# Reviewing a nanobody against a CheW-like protein

A tryptophan on a strand, just past an arginine-bearing turn, marked the site on this target, a CheW-like domain-containing protein from Pseudomonadota.

Target sequence: MANDIRAVLIPIETDRKLLLPNAMVAEVMAMRSVDDSDVDEDWILGTVLWRGWDIPLIDYGLLTGYQNDEPTALASTDNIAVLKCINHPEDLPYFAVLSRGIPKLQLVSRGDIQLHEEKDVNHHAIASLVSIEDEMADIPNMNYLETQLISLIGEPA

Starting nanobody: EVQLVESGGGLVEAGGSLRLSCVASGLTSRISGMAWFRQVPGQEREFVSHITVSDGETYYADSVKGRFTISRDNAKNAMYLQMNELKPDDTAVYYCAAQVRPAGSSKGLLSRIFWGQGTQVTVSS

Folding the sequences together gives this model.
């Protein structure tokens, strides 16, 4: 009870979710226009406008998922979860993650989380795999994600 | 590059007002938006307010809405934050930020953020 945390479960694919503390989520919003990016990384969908900022939108599921080599088409039922960067926020204060459905706010007790072994983690963008009430979730590697996105920041002329 | 210089911070009693200024110089023609953030030591930098350069649209964090007003003077490349009804919880270092588009044919690259040095705001009870 006293050790419960408020968490957000962000649906990435059927049966896959991201797990994050609620404090790391700045906002969840409905899908909106994505400005195309000519970036060679398929998992970077482009940028969206959030509170006047152009922030990158990523497809975490594509980055960490199965053998899908093509982004799944964006649907009007998709959502955008804006995340606060924690490692180098002065370079990139926010980025957004595609949500394949409505993120769920959930109170999570310490005893409800089962951590999977490190050997089961098969992508650098995943810090840990956990189970919560028989649902699989990723704890994302925020440093990896932020570093990849920061590498795409252009120098002004 | 863009340089940002803040001013206007100081010590003020609760319920008082301050006006922060931020002046941009350098490659200011590529600035797409300007913002204020604030930070208490040991905590993450928190969004306060943003103003879009192209249309002047403004955004505020819920904690400051109705008390703070952001504005911009296009001719001076200056941004202001009028802070009214200040509370002790508003005590922080306030940073000006500017989002700057990359030069040239900039497809495939993200905008860079430039920051000022910060100006201390202290609200006493």
């Amino acid at each position: 009870m006293a050790n419960d945390i408020r968490a957000v479960l962000i649906p990435i694919e059927t049966d896959r979710k991201l797990l994050l503390p609620n404090a790391m989520v700045a906002e969840v919003m409905a899908m909106r226009s994505v400005d195309d990016s000519d970036v060679d990384e398929d998992w970077i969908l482009g940028t969206v406008l959030w509170r006047g900022w152009d922030i990158p939108l990523i497809d975490y599921g594509l980055l960490t998922g199965y053998q899908n080599d093509e982004p799944t088409a964006l649907a009007s039922t998709d959502n955008i979860a804006v995340l606060k960067c924690i490692n180098h926020p002065e370079d990139l204060p926010y980025f957004a993650v595609l949500s394949r459905g409505i993120p769920k706010l959930q109170l999570v007790s310490r005893g409800d989380i089962q951590l999977h072994e490190e050997k089961d983690v098969n992508h650098h963008a995943i810090a840990s795999l956990v189970s919560i009430e028989d649902e699989m979730a990723d704890i994302p590697n925020m440093n990896y994600l932020e570093t990849q996105l920061i590498s795409l920041i252009g120098e002004p002329a | 590059e863009v340089q940002l210089v803040e001013s206007g911070g100081g010590l003020v009693e609760a319920g008082g007002s301050l006006r922060l200024s931020c002046v941009a110089s350098g490659l200011t023609s590529r600035i797409s938006g300007m913002a204020w953030f604030r930070q208490v030591p040991g905590q993450e930098r928190e969004f306060v307010s943003h103003i879009t350069v192209s249309d002047g649209e403004t955004y505020y964090a819920d904690s400051v809405k109705g008390r703070f007003t952001i504005s911009r003077d296009n001719a001076k490349n200056a941004m202001y934050l009028q802070m009214n009804e200040l509370k002790p919880d508003d005590t922080a270092v306030y940073y000006c930020a500017a989002q700057v588009r990359p030069a040239g044919s900039s497809k495939g690259l993200l905008s860079r953020i430039f920051w000022g040095q910060g100006t201390q705001v202290t609200v006493s009870s």

Every structure here was modelled, and every verdict on binding was a prediction from those models, not a measurement. Numbering runs sequentially along each chain, without an antibody scheme. All changes were to the binder, and each mutant was compared with the working design, the best up to that point.

## Arginine in place of Tyr59

Tyr59 in CDR2 lay against target Arg51 and Gly52. The arginine mutant was predicted to be a weaker binder than the starting design. It touched only Arg51, where like charges may have repelled.

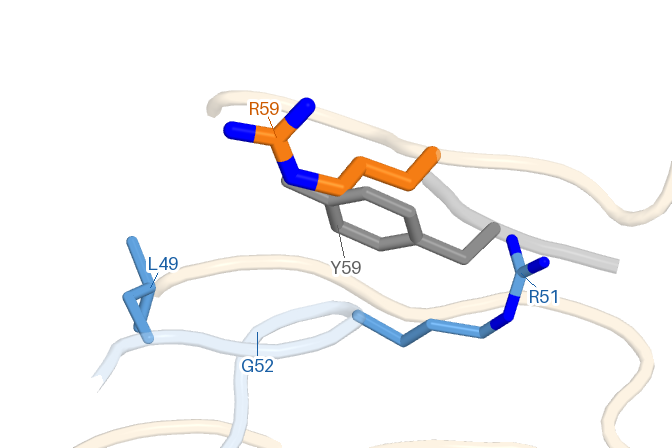
Arginine (orange) in place of Tyr59 (gray), with target Arg51 and Gly52 (blue). The close-ups each come from a single predicted structure, whose polar contacts are dashed; only those that persist from model to model count as bonds in the text.

## Isoleucine in place of Leu27

Leu27 in CDR1 rested on the target's last residues, Pro156 and Ala157. After the change, predicted affinity was about the same, and leucine stayed. Isoleucine only grazed Ala157, suggesting that this packing mattered little.

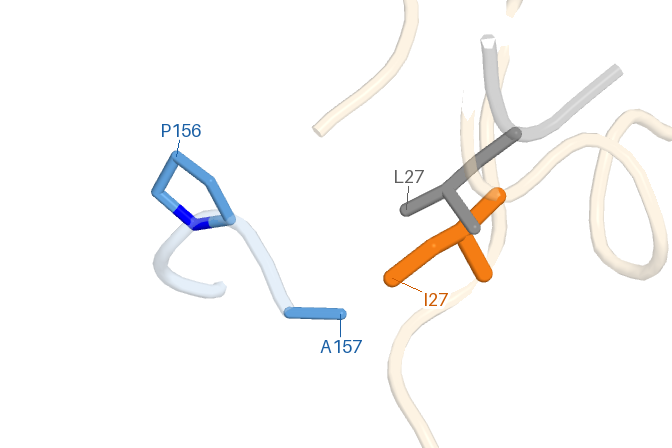
Isoleucine in place of Leu27, with target Pro156 and Ala157.

## Arginine in place of Pro102

Pro102 in CDR3 touched target Gly154. The modelled interface with arginine was likely worse than the working design's. Arginine found no lasting partner, and binder Leu110 lost its backbone hydrogen bond to target Leu152, so proline may have helped shape the loop.

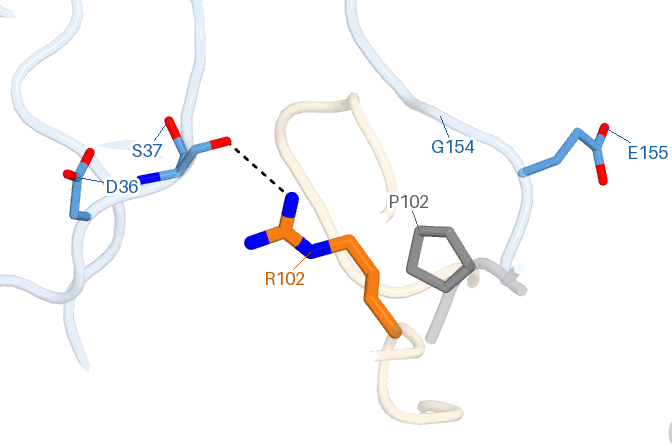
Arginine in place of Pro102, with target Gly154 and Glu155.

## Histidine, tyrosine and glycine in place of Thr52, Gln99 and Pro102

Thr52 brushed target Gly52, and Pro102 met target Gly154. Gln99 in CDR3 lay on target Trp53 and hydrogen-bonded to the Asp54 backbone. This mutant showed far poorer predicted binding. It could not be placed reliably on the target, and no single change could be blamed.

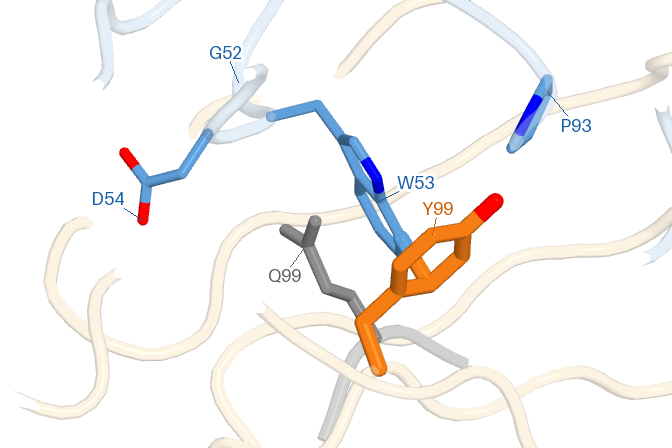
Tyrosine in place of Gln99, with target Trp53 and Asp54.

## Methionine in place of Gln99

Gln99 offered a polar amide beside target Trp53 and Asp54. Once methionine was introduced, the predicted interaction was undermined. It packed against both residues without the hydrogen bond, perhaps a poor exchange beside a polar backbone.

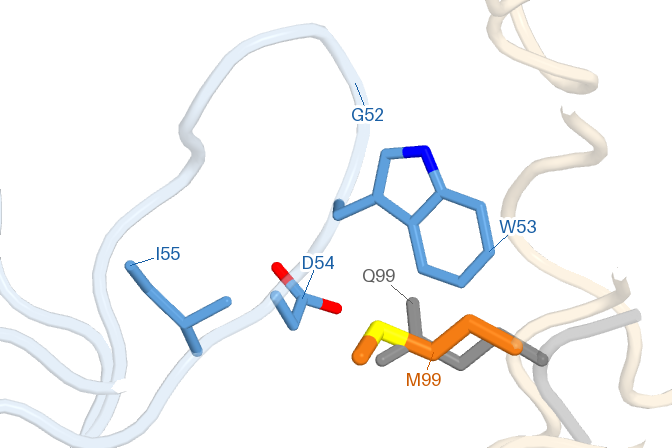
Methionine in place of Gln99, with target Trp53 and Asp54.

## Tryptophan in place of Leu110

Leu110 in CDR3 nestled against target Pro56, Leu152 and Ile153, with backbone hydrogen bonds to Leu152 and Gly154. With tryptophan, the binder's predicted hold loosened. The ring also reached target Leu92 and Leu149, bonding to the latter's backbone, but both original bonds disappeared. Its bulk probably displaced the loop.

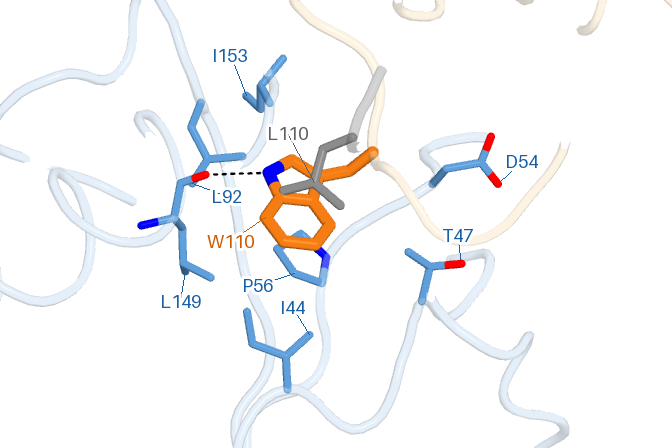
Tryptophan in place of Leu110, with target Pro56, Leu92, Leu149 and Ile153.

## Leucine, threonine and phenylalanine in place of Tyr59, Gly108 and Ile113

Tyr59 met target Arg51 and Gly52, Gly108 skimmed target Ser37 to Val39 and Leu152, and Ile113 touched target Pro93. The mutant was computed to be a weaker binder. Leucine kept only Arg51, while threonine packed along target Leu152 to Gly154 and phenylalanine added target Trp53 and Leu92. The contacts did not explain the decline.

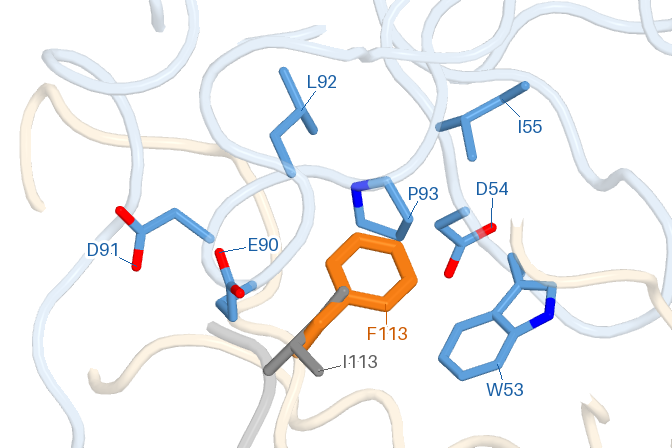
Phenylalanine in place of Ile113, with target Trp53, Leu92 and Pro93.

## Histidine in place of Gln99

Gln99 spanned target Trp53 and the Asp54 backbone. After this change, predicted affinity was much lower. No dependable arrangement emerged; a rigid ring may have fitted poorly where a flexible chain had been.

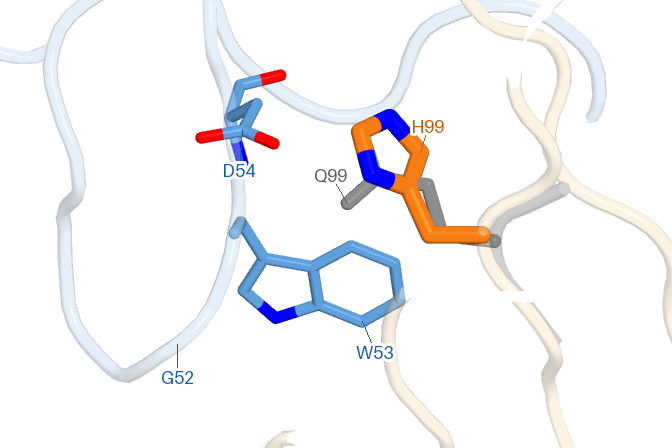
Histidine in place of Gln99, with target Trp53 and Asp54.

## Glutamate, glutamine and asparagine in place of Leu27, Tyr59 and Arg112

Leu27 touched the target's tail and Tyr59 its Arg51 turn. Arg112 in CDR3 met target Ile153 and Pro156 and formed a salt bridge with Glu155. The mutant's modelled interface was likely worse. Glutamate made no stable contact, glutamine kept Arg51, and asparagine traded the salt bridge for a bond to the target's Gly154 backbone. Less positive charge near the acidic tail may have contributed.

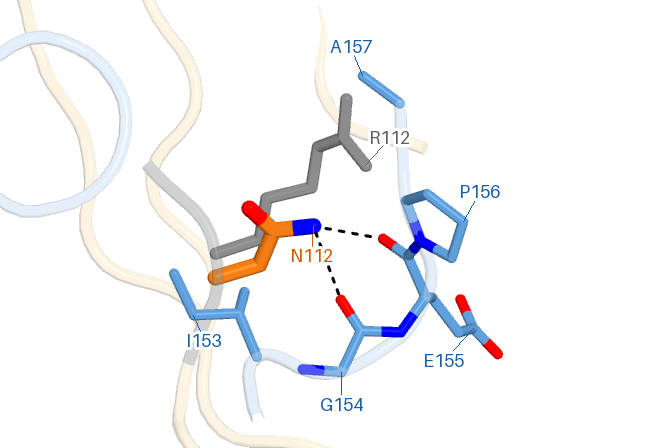
Asparagine in place of Arg112, with target Ile153, Gly154 and Glu155.

## Asparagine in place of Tyr59

Tyr59 still covered target Arg51 and Gly52. The asparagine mutant showed far better predicted binding and became the working design. Like the other replacements here, it kept only Arg51, and binder Gln99 lost its bond to target Asp54. A short, neutral amide may have suited the turn, though the contacts did not account for the gain.

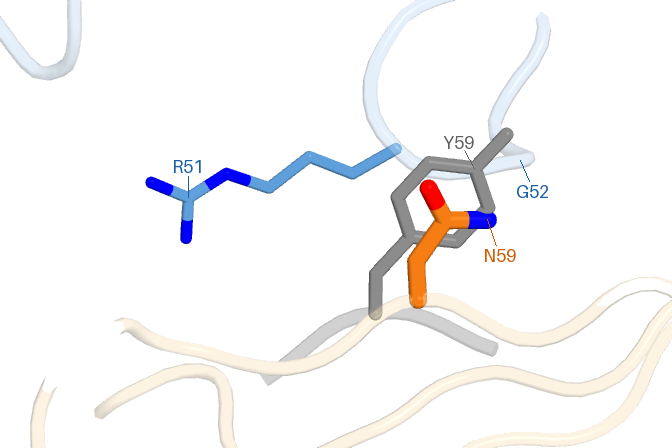
Asparagine in place of Tyr59, with target Arg51 and Gly52.

## Tyrosine in place of His50

His50 in CDR2 sat against target Gly52 and Trp53, hydrogen-bonding to the Gly52 backbone. Once tyrosine was introduced, the predicted interaction was severely undermined. Those contacts survived, and binder Leu27 left target Pro156, but nothing clearly explained so large a drop.

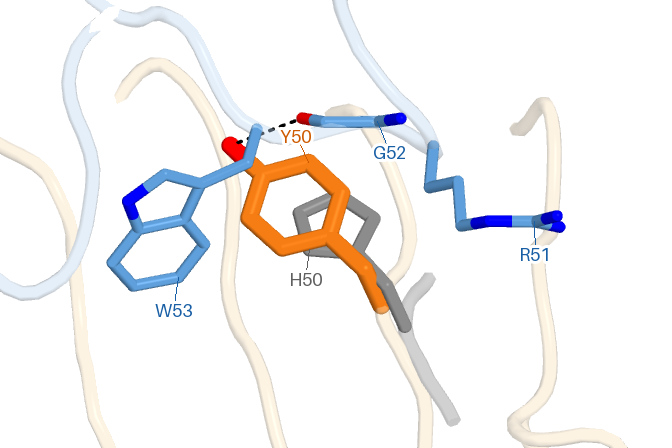
Tyrosine in place of His50, with target Gly52 and Trp53.

## Valine, phenylalanine and histidine in place of Ala103, Leu110 and Phe114

Ala103 touched target Ala157 and shared a backbone bond with Glu155. Leu110 occupied the patch around target Pro56, and Phe114 rested on target Pro156. With these changes, the predicted hold loosened greatly. Phenylalanine kept its backbone bonds and packed more widely, but valine lost its bond, histidine disengaged, and binder Arg112 lost its salt bridge. Losses along the tail plausibly outweighed the added packing.

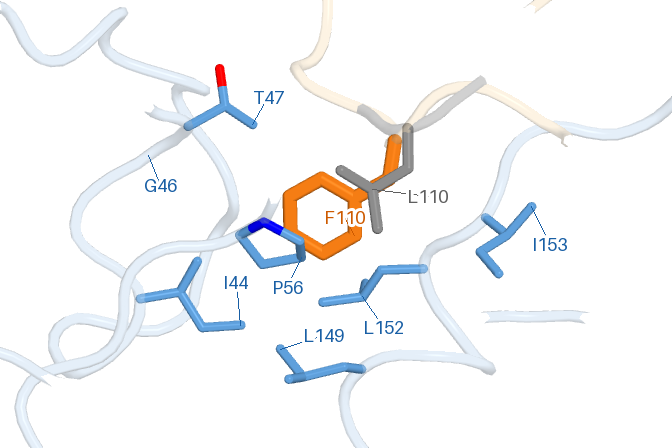
Phenylalanine in place of Leu110, with target Ile44, Thr47, Pro56 and Leu149.

## Glutamine in place of Ser111

Ser111 in CDR3 scarcely reached target Ile153. The mutant was predicted to bind much like the working design and was not kept. Glutamine merely brushed target Asp54 and Ile153, apparently too lightly to matter.

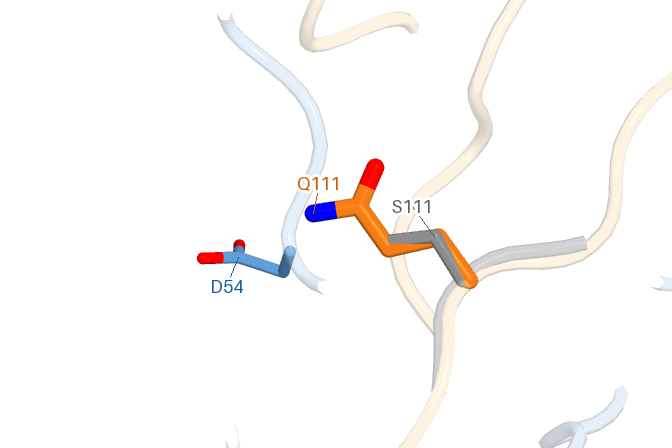
Glutamine in place of Ser111, with target Asp54.

## Asparagine, arginine and leucine in place of Ser106, Leu109 and Phe114

Ser106 bonded to the target's Glu155 backbone, and Phe114 touched target Pro156. Leu109 lay against target Val39 and Leu152, pairing backbones with the latter. After these changes, expected affinity was far lower. Both bonds and the Pro156 contact vanished, although arginine bonded to the target's Ser151 backbone. Placing charge on a nonpolar patch may have added to the cost.

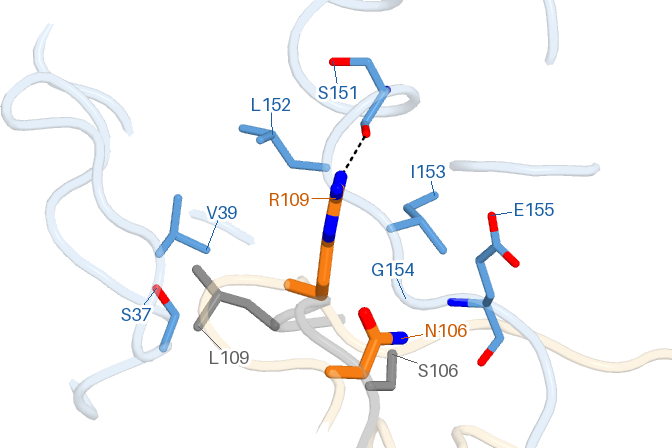
Arginine and asparagine in place of Leu109 and Ser106, with target Val39, Ser151, Leu152 and Glu155.

## Lysine, proline and isoleucine in place of Arg112, Ile113 and Phe114

Arg112 met target Ile153 and paired with Glu155, Ile113 touched target Trp53 and Pro93, and Phe114 covered target Pro156. The modelled interface was likely better, and all three changes entered the working design.

Lysine formed salt bridges with target Asp91 and Glu155 and a backbone bond with Gly154. Proline kept Trp53, and isoleucine kept Pro156. The binder shifted, bringing its framework Phe47 to target Trp50 and Tyr94. Bridging two acidic residues may have helped, but no change was tested alone.

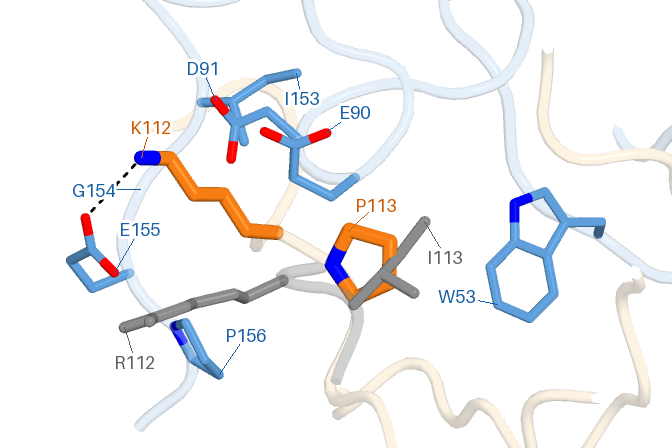
Lysine and proline in place of Arg112 and Ile113, with target Trp53, Asp91 and Glu155.

## Threonine, alanine and threonine in place of Ser106, Ser111 and Ile114

Ser106 now had no regular partner, Ser111 skimmed the target's tail, and Ile114 lay on target Pro156. This mutant showed poorer predicted binding. All three new residues made only glancing contact, and losing nonpolar packing on Pro156 was a plausible cause.

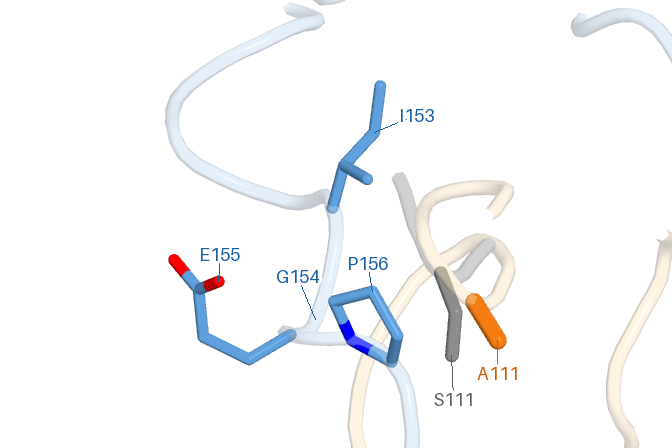
Alanine in place of Ser111, with target Ile153 and Gly154.

## Tyrosine, proline and glutamine in place of His50, Arg101 and Ser111

His50 engaged target Gly52 and Trp53, Arg101 in CDR3 made no lasting contact, and Ser111 grazed the tail. Once these changes were made, the predicted interaction was strengthened, and all were kept.

Tyrosine preserved histidine's contacts, proline stayed off the target, and glutamine settled on target Gly154. Binder Asn59 moved its hydrogen bond from the backbone of target Arg51 to its side chain. Tyrosine alone had earlier fared badly and glutamine had been neutral, so the gain may have depended on proline stiffening the loop or on the shifted binder.

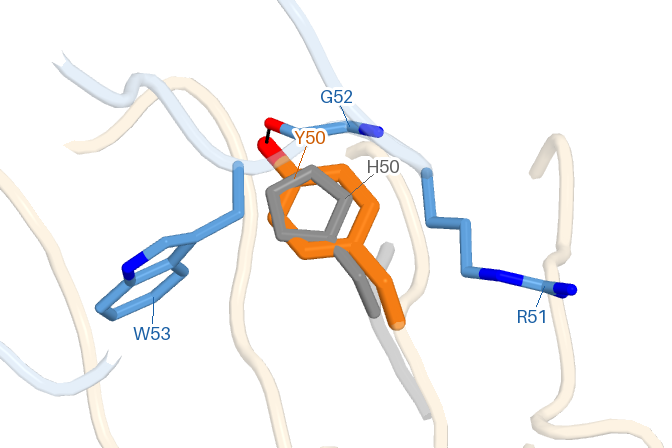
Tyrosine in place of His50, with target Arg51, Gly52 and Trp53.

## What the predictions favored

That last mutant was the best overall, with far better predicted binding than the start and a confidently modelled interface. It carried Tyr50, Asn59, Pro101, Gln111, Lys112, Pro113 and Ile114.

Final sequence: EVQLVESGGGLVEAGGSLRLSCVASGLTSRISGMAWFRQVPGQEREFVSYITVSDGETNYADSVKGRFTISRDNAKNAMYLQMNELKPDDTAVYYCAAQVPPAGSSKGLLQKPIWGQGTQVTVSS

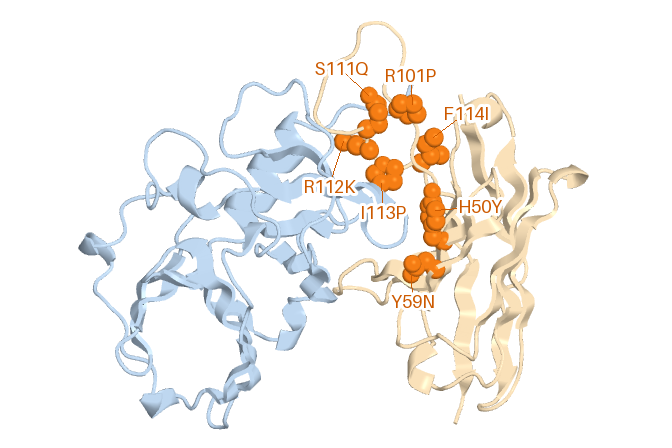
The final complex, with the target pale blue, the binder pale orange and changed side chains as orange spheres.

The predictions favored enclosing target Trp53 with binder Ala35, Phe37, Tyr50, Ala97, Gln99 and Pro113, and meeting target Arg51 with a short amide at 59. Framework Asp62 and Glu44 supplied salt bridges to target Arg51 and Lys84. In CDR3, the favored designs had leucines at 109 and 110 with their backbones paired to the target, a positive residue at 112 between target Asp91 and Glu155, and nonpolar packing from 114 onto target Pro156.

The predictions argued against arginine at 59 or 102, rings or methionine at 99, and tryptophan at 110. Arginine at 109 and phenylalanine at 110 fell short only alongside other changes, so those warnings were less certain. Tyrosine at 50 was favored only in the final combination.